# Fitting a minibinder to prephenate dehydrogenase

On prephenate dehydrogenase from Chthonomonas, a loop rich in proline, valine and leucine lies beside a helix that displays leucine and alanines. Together they form a largely nonpolar surface bordered by charged side chains, and this is the patch our 69-residue helical minibinder covers.

Target sequence: MRASEERVCPVLFSQVAILGMGLMGTSLGMALRQQGLAQTVVGYDVQPSHLHMASKQGALDKVVGTPVEALADADLVVFAVPPYAIIEQLTCLAPYIPARALVTDLGSVKGAIVQRGEELLGARFVGGHPMAGGTQSGPQAAQPDLFREAAWAIVRSKPFTLKNDPWALRLAAFVEALGAHPLPMEAAQHDHLAALVSHLPHLLSFAFMKTVEAEPERELAKQLAGGSFRDLTRIAAADNALWREIFLQNREELLQALAAFESQLALLRKEIEQN

Starting binder: MSSREELREVVREMEEKGAENSPRFKRYYRALRYIAKNAENDEVLRAFFGDPSFRRFIDSLRRAVRELR

A model of the two together, with the target as the first chain:
Amino acid sequence: MRASEERVCPVLFSQVAILGMGLMGTSLGMALRQQGLAQTVVGYDVQPSHLHMASKQGALDKVVGTPVEALADADLVVFAVPPYAIIEQLTCLAPYIPARALVTDLGSVKGAIVQRGEELLGARFVGGHPMAGGTQSGPQAAQPDLFREAAWAIVRSKPFTLKNDPWALRLAAFVEALGAHPLPMEAAQHDHLAALVSHLPHLLSFAFMKTVEAEPERELAKQLAGGSFRDLTRIAAADNALWREIFLQNREELLQALAAFESQLALLRKEIEQN
Amino acid sequence: MSSREELREVVREMEEKGAENSPRFKRYYRALRYIAKNAENDEVLRAFFGDPSFRRFIDSLRRAVRELR
């Protein structure tokens, strides 16, 4: 062992590869470097402008020209690409991921992603989903504290416990070190609950906006609007294409959540009609 | 020394130096306490301490904590 390696500051991971330098990937890189949780943070994105911005914001130690280059020597690999790209990239890149690397993603839907990741990589793939983000996208919106106090799902395809799952526990401990709150769950449980507390609220926010836009006096209605309307429609500014894909990937759970909401709305309507 | 005994020793050293409240070390302390709470059997801890990156982390952390006043 070289003497210089004996004096390295404590870090949780030697080299972290982040694939996808959007809002969450860039925010993660910034957090890792500011908190000293990684020796080297390597990033890749198909858009050179995203890589440039992430580097300028201090999210990266190295920028590479191919995703395979990012994976060499990594002991943590994070798929921070959009949910619709994760399975394809896992399939293409799995042969190049070092055998000792912990592998996770940041996708907002877990069922198919976790199934495929476990098929390709076994126990060292652990699904992840930080419950964080805003209505803005891209690396320019990244924040080093994006994940502070956020729930972060730790996901397996089947029921499990951290007690006998060292790979899942390693991810959970990393999440804890970031200042977030790890929540172990199975993929079906995640997708059911995410439909209720994330996907359905976004769908309803879009529906509120559509209701006002259909009103002939919509301009005056918007002038009359106060904080309640702004609060309920704030997330309707989110990327429509991204959310459409999320809704489709979790279609059955979303439709069940919507039916449950419609039942509660019908009860409230009945109460209004009677008094 | 078993992996569980080593983990306990690291946590104790951090507590003796007040490192659990230090901005520099508190995140590491949180991570180690989380592992200790959730890893009920020694085989899981042995997997952690057998990983080269985690071993380097522990060795570096102990050295840095021992250098505290």

All structures here are computed models, and every binding outcome is a prediction drawn from them rather than a measurement. Each candidate adds mutations to the baseline, the best binder so far.

## 1. Arg27→Lys and Tyr28→Asn

Arg27→Lys with Tyr28→Asn would impair recognition of the target. True?

Prediction: True, recognition is impaired, and the starting design remains the baseline.

Both positions sit in binder helix 2. Lysine adds contact with target Leu37 but lacks arginine's hydrogen bonds to Gln35 and the backbone of Ala177 and Leu178. Asparagine keeps tyrosine's hydrogen bond to the target's Pro10 backbone, while losing the one to Gly36 and the packing against Pro10 and Leu37. Removing a ring from this nonpolar patch may be costly, though either mutation could be responsible.

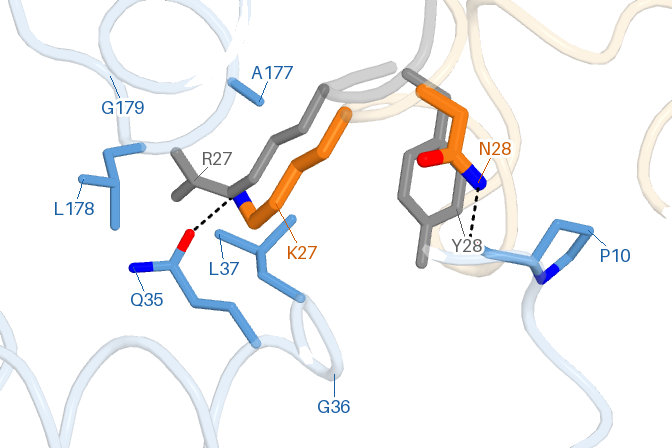
Arg27→Lys and Tyr28→Asn, with old side chains gray, new ones orange, and target residues including Pro10, Gln35 and Leu37 blue. The close-ups each come from a single predicted structure, whose polar contacts are dashed; a bond that most other predictions lack is treated as absent in the text.

## 2. Glu40→Tyr and Arg56→Lys

How do Glu40→Tyr and Arg56→Lys affect the thermodynamic favorability of binding?

Prediction: It goes down, so neither is kept.

Glu40, in a binder loop, forms a salt bridge with target Lys163. Tyrosine still touches that lysine but has no charge to pair with it. In binder helix 4, Arg56 only grazes target Ser14 and its replacement finds no lasting partner, making the lost salt bridge the likelier cause.

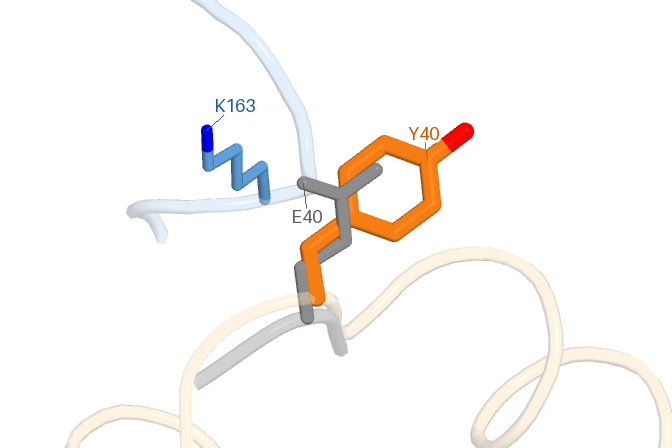
Glu40→Tyr beside target Lys163.

## 3. Asp51→Glu

Does Asp51→Glu improve binding?

Prediction: No, it is a regression, and aspartate stays.

Either acid in this binder loop forms a salt bridge with target Arg170. Elsewhere, new hydrogen bonds appear, while binder Arg27 loses its bond to the target's Ala177 backbone and binder Asn38 leaves target Leu169. The longer side chain may shift the fit, but the contacts offer no clear explanation.

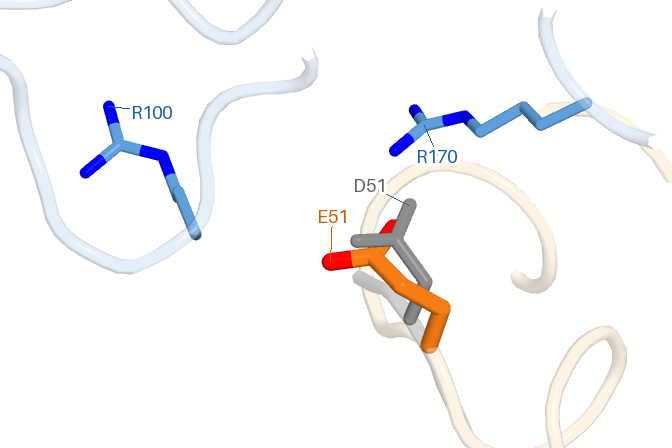
Asp51→Glu with target Arg100 and Arg170.

## 4. Arg27→Pro

True or false: the Arg27→Pro variant binds less tightly than the baseline?

Prediction: False, it binds more tightly and becomes the baseline.

Proline gives up arginine's hydrogen bonds, keeps its packing against target Gln35 and Ala177, and adds Leu37. It also removes a positive charge near target Arg148, while binder Tyr34 gains contact with target Ala173. Compact nonpolar packing and reduced repulsion plausibly outweigh the lost bonds.

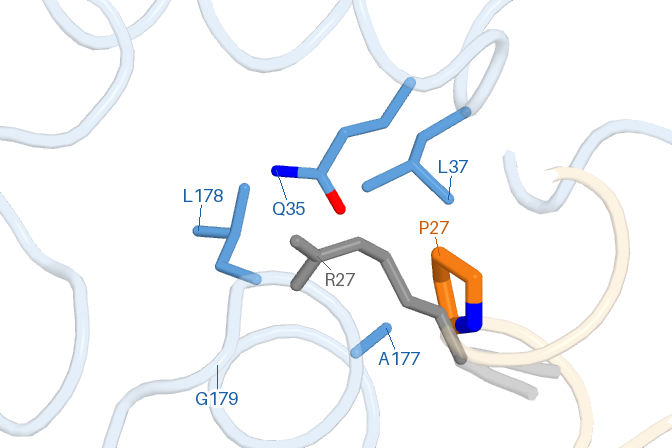
Arg27→Pro among target Gln35, Leu37 and Ala177.

## 5. Arg24→Met and Pro27→Gln

Would you expect Arg24→Met and Pro27→Gln to help the binder engage?

Prediction: No, they should hinder it severely. The baseline holds.

Glutamine retains only Ala177 of proline's three target partners, and binder Tyr34 loses target Ala173. In the preceding binder loop, Arg24 brushes target Cys9, whereas methionine makes no stable contact. Poorer packing at position 27 seems important, although the two mutations are not separated.

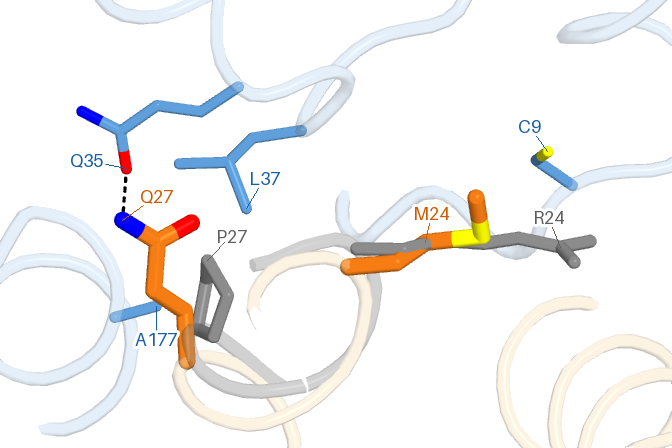
Pro27→Gln and Arg24→Met with target Cys9, Gln35, Leu37 and Ala177.

## 6. Tyr28→Phe, Arg30→Tyr and Tyr34→Asp

Do Tyr28→Phe, Arg30→Tyr and Tyr34→Asp compromise binding?

Prediction: Yes, badly, and the set is dropped.

The variant cannot be placed reliably on the target, so its contacts are unknown. In the baseline's helix 2, Tyr28 hydrogen-bonds to the target backbone, Arg30 pairs with target Glu176, and Tyr34 covers target Leu162, Leu169, Ala172, Ala173, Glu176 and Pro182. Aspartate probably suits that mostly nonpolar patch poorly, especially beside a glutamate deprived of its arginine partner.

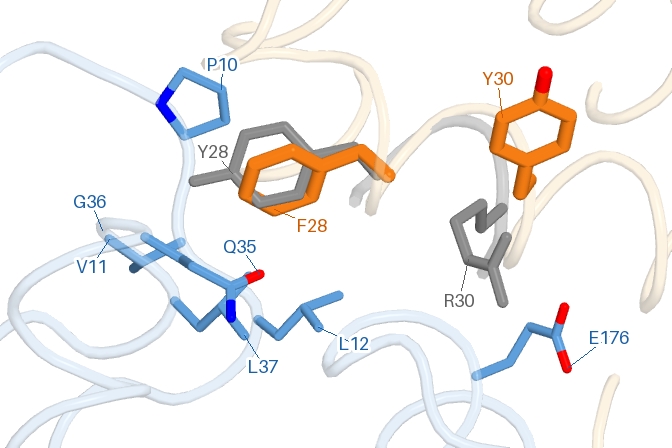
Tyr28→Phe and Arg30→Tyr, laid onto the earlier design's pose, near target Pro10, Leu37 and Glu176.

## 7. Glu40→Gln, Asn41→Glu and Val44→Glu

Glu40→Gln, Asn41→Glu and Val44→Glu would impair recognition. True?

Prediction: True, and by a wide margin. None is kept.

In the binder loop, Gln40 touches target Lys163 without the salt bridge, and Glu41 loses asparagine's hydrogen bond to target Asn164. In helix 3, Glu44 keeps valine's contact with target Pro166 but not Asn164. Nearby, binder Ala47 separates from target Pro166 and binder Phe48 from target Leu169, suggesting that this whole region loosens.

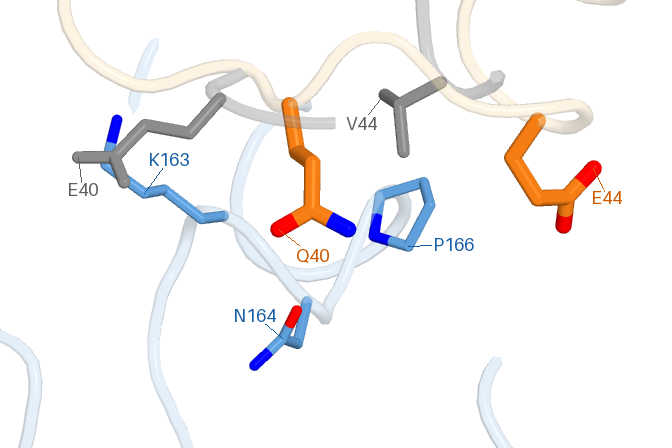
Val44→Glu and Glu40→Gln near target Lys163, Asn164 and Pro166, with the old binder laid onto the new pose.

## 8. Arg24→Met, Tyr34→Phe and Glu40→Asp

What happens to the favorability of binding with Arg24→Met, Tyr34→Phe and Glu40→Asp?

Prediction: It falls, leaving the baseline unchanged.

Phe34 covers the same target residues as tyrosine, and Asp40 preserves the salt bridge to target Lys163. Position 24 loses its faint touch on target Cys9, and binder Tyr28 loses target Leu12. These modest differences do not identify a culprit.

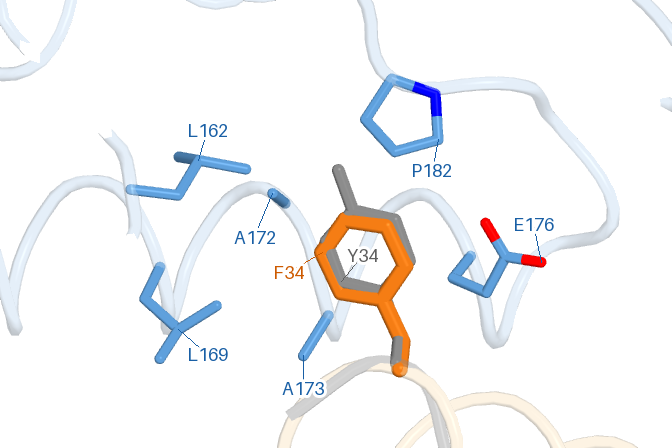
Tyr34→Phe against target Leu162, Leu169, Ala172, Ala173, Glu176 and Pro182.

## 9. Asp51→Glu and Leu61→Tyr

Is Asp51→Glu with Leu61→Tyr an improvement in binding?

Prediction: No, it is a large regression, and both are discarded.

Glu51 again keeps the salt bridge to target Arg170. In binder helix 4, Leu61 rests on target Pro10, but the bulkier tyrosine has no steady partner. Binder Asn38 and Asn41 also lose target Leu162 and Asn164, respectively. Glutamate alone was unfavorable earlier, and losing the leucine's packing probably adds to the cost.

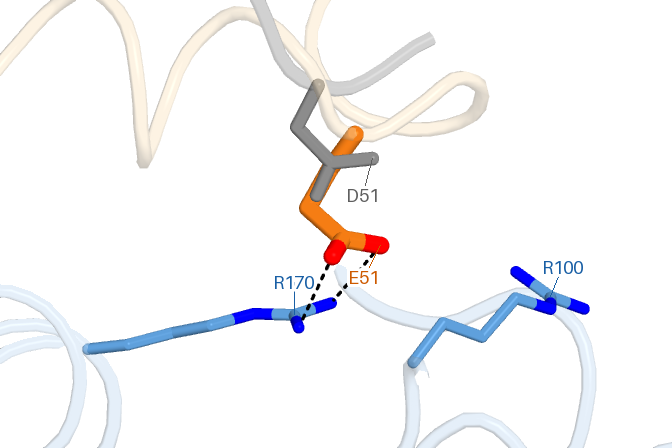
Asp51→Glu near target Arg100 and Arg170.

## 10. Phe57→Gly and Leu61→Phe

True or false: Phe57→Gly with Leu61→Phe binds less tightly than the baseline?

Prediction: True, so the baseline stands.

Phe57, in binder helix 4, covers target Pro10, Val11 and Leu12. Glycine, lacking a side chain, scarcely reaches that loop, and Phe61 loses leucine's hold on Pro10. Binder Phe25 picks up Pro10, but binder Tyr28 loses its hydrogen bonds to the target backbone. The new packing apparently cannot replace the old.

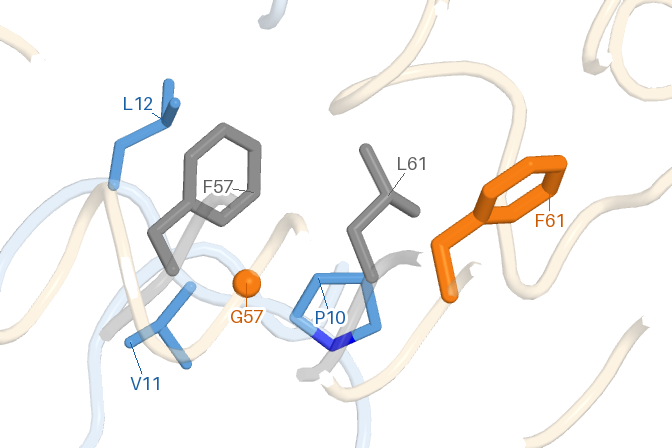
Phe57→Gly and Leu61→Phe beside target Pro10, Val11 and Leu12.

## 11. Phe48→Met

Would you expect Phe48→Met to help engagement?

Prediction: No, engagement seems unaffected, and the mutation is not adopted.

From binder helix 3, methionine reaches the same target residues as phenylalanine: Pro166, Leu169 and Arg170. Among other shifts, binder Phe54 gains target Arg170 and binder Tyr34 loses target Ala173. A flexible nonpolar chain seems able to stand in for the ring.

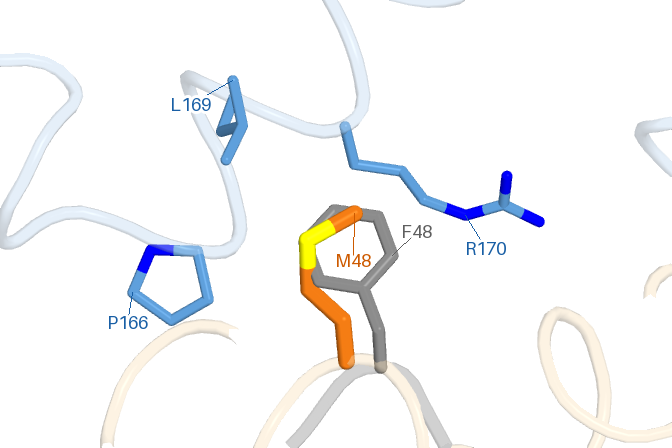
Phe48→Met with target Pro166, Leu169 and Arg170.

## 12. Pro27→Ser, Asn38→Met and Leu61→Val

Is binding compromised by Pro27→Ser, Asn38→Met and Leu61→Val?

Prediction: Yes, and all three are left behind.

Serine still touches target Leu37 and Ala177, and hydrogen-bonds to Gln35 and the Ala177 backbone. Further along binder helix 2, position 38 switches from target Leu162 to Leu169, while Val61 retains target Pro10. Polar groups must shed water to bond across an interface, so serine's new bonds may earn little, but no mutation is isolated here.

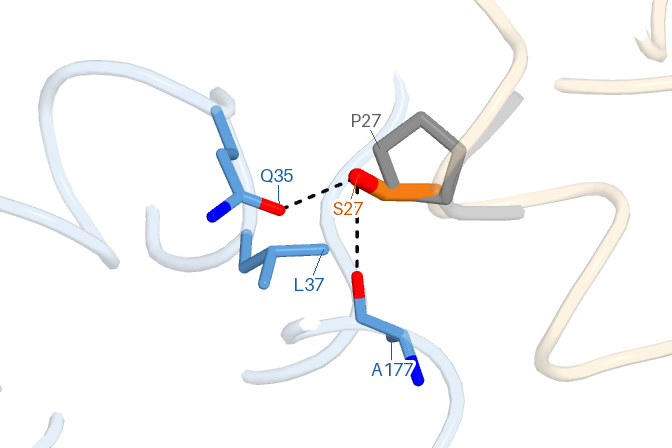
Pro27→Ser among target Gln35, Leu37 and Ala177.

## 13. Ala47→Pro and Phe48→Ile

Ala47→Pro with Phe48→Ile would impair recognition. True?

Prediction: Not true. Recognition improves, and both join the baseline.

In binder helix 3, proline keeps alanine's contact with target Pro166. Isoleucine holds target Pro166 and Leu169 but leaves Arg170, which binder Phe54 now touches. That Phe54 contact also appeared with Phe48→Met without benefit, so it is unlikely to be the whole explanation. A rigid proline and a branched neighbor may simply fit better together.

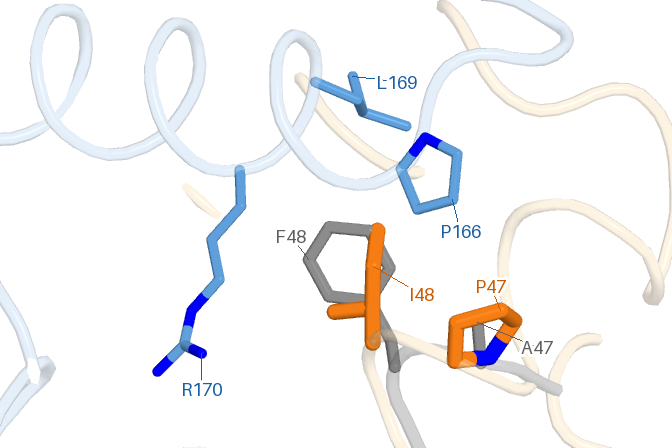
Phe48→Ile and Ala47→Pro facing target Pro166, Leu169 and Arg170.

## 14. Ile48→Val

How does Ile48→Val affect the favorability of binding?

Prediction: It goes down, so isoleucine stays.

One carbon smaller, valine loses target Pro166 and Leu169 and touches Arg170 instead, while binder Phe54 loses that arginine. Despite contacts gained elsewhere, position 48 appears to need enough reach to meet the proline and leucine.

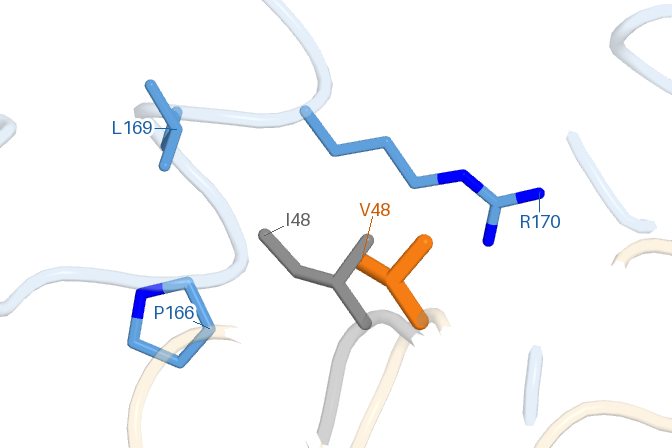
Ile48→Val beside target Pro166, Leu169 and Arg170.

## 15. Tyr28→Phe, Tyr34→Phe and Glu67→Arg

Do Tyr28→Phe, Tyr34→Phe and Glu67→Arg improve binding?

Prediction: Yes, and all three are carried forward.

Without its hydroxyl, position 28 loses its hydrogen bonds to the target backbone, but extends its packing from target Pro10 and Leu37 to Val11 and Leu12. Phe34 keeps tyrosine's partners. In binder helix 4, Arg67 reaches target Val8, where glutamate had no lasting contact. Fuller coverage of the nonpolar loop could explain the gain, though credit belongs to the set.

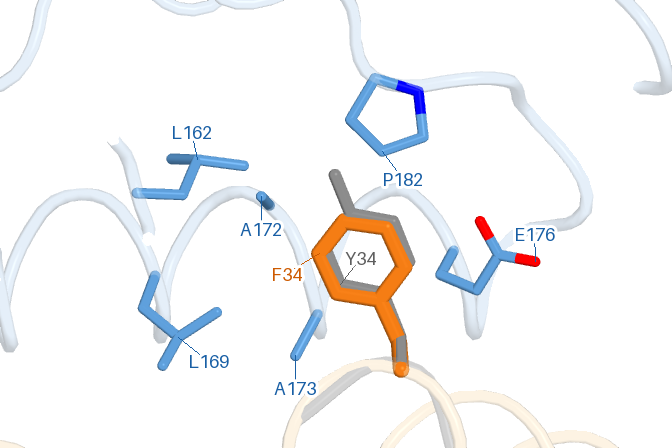
Tyr34→Phe over target Leu162, Leu169, Ala172, Ala173, Glu176 and Pro182.

## What this target wants

Candidate 15 is the best design overall, combining Arg27→Pro, Tyr28→Phe, Tyr34→Phe, Ala47→Pro, Phe48→Ile and Glu67→Arg. Its interface is modeled with confidence, and it is predicted to bind far better than the starting binder.

Final binder: MSSREELREVVREMEEKGAENSPRFKPFYRALRFIAKNAENDEVLRPIFGDPSFRRFIDSLRRAVRRLR

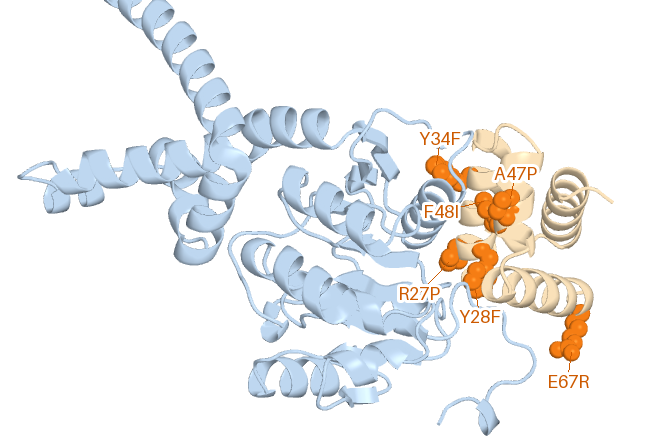
The final complex, with the target pale blue, the binder pale orange and side chains that differ from the start as orange spheres.

The predictions favor nonpolar coverage of two areas. Binder Phe28, Phe57 and Leu61 cover the target loop around Pro10, with compact Pro27 against target Leu37 and Ala177. Along the target helix that runs through Pro166 and Ala173, the favored binder offers an aromatic ring at 34, supported by Ile35, Val44, Pro47 and Ile48.

Around this core, the best model keeps binder Arg30 opposite target Glu176, binder Asp51 opposite target Arg170, and binder Glu40 beside target Lys163.

Single mutations argue against shrinking position 48 to valine or lengthening Asp51. With less certainty, combined mutations argue against acids at 34 or 44, a neutral residue at 40, polar residues at 27, aromatic rings at 61, and removing the rings at 28 or 57. On this surface, the predictions tend to favor well-fitted nonpolar side chains, even at the price of hydrogen bonds.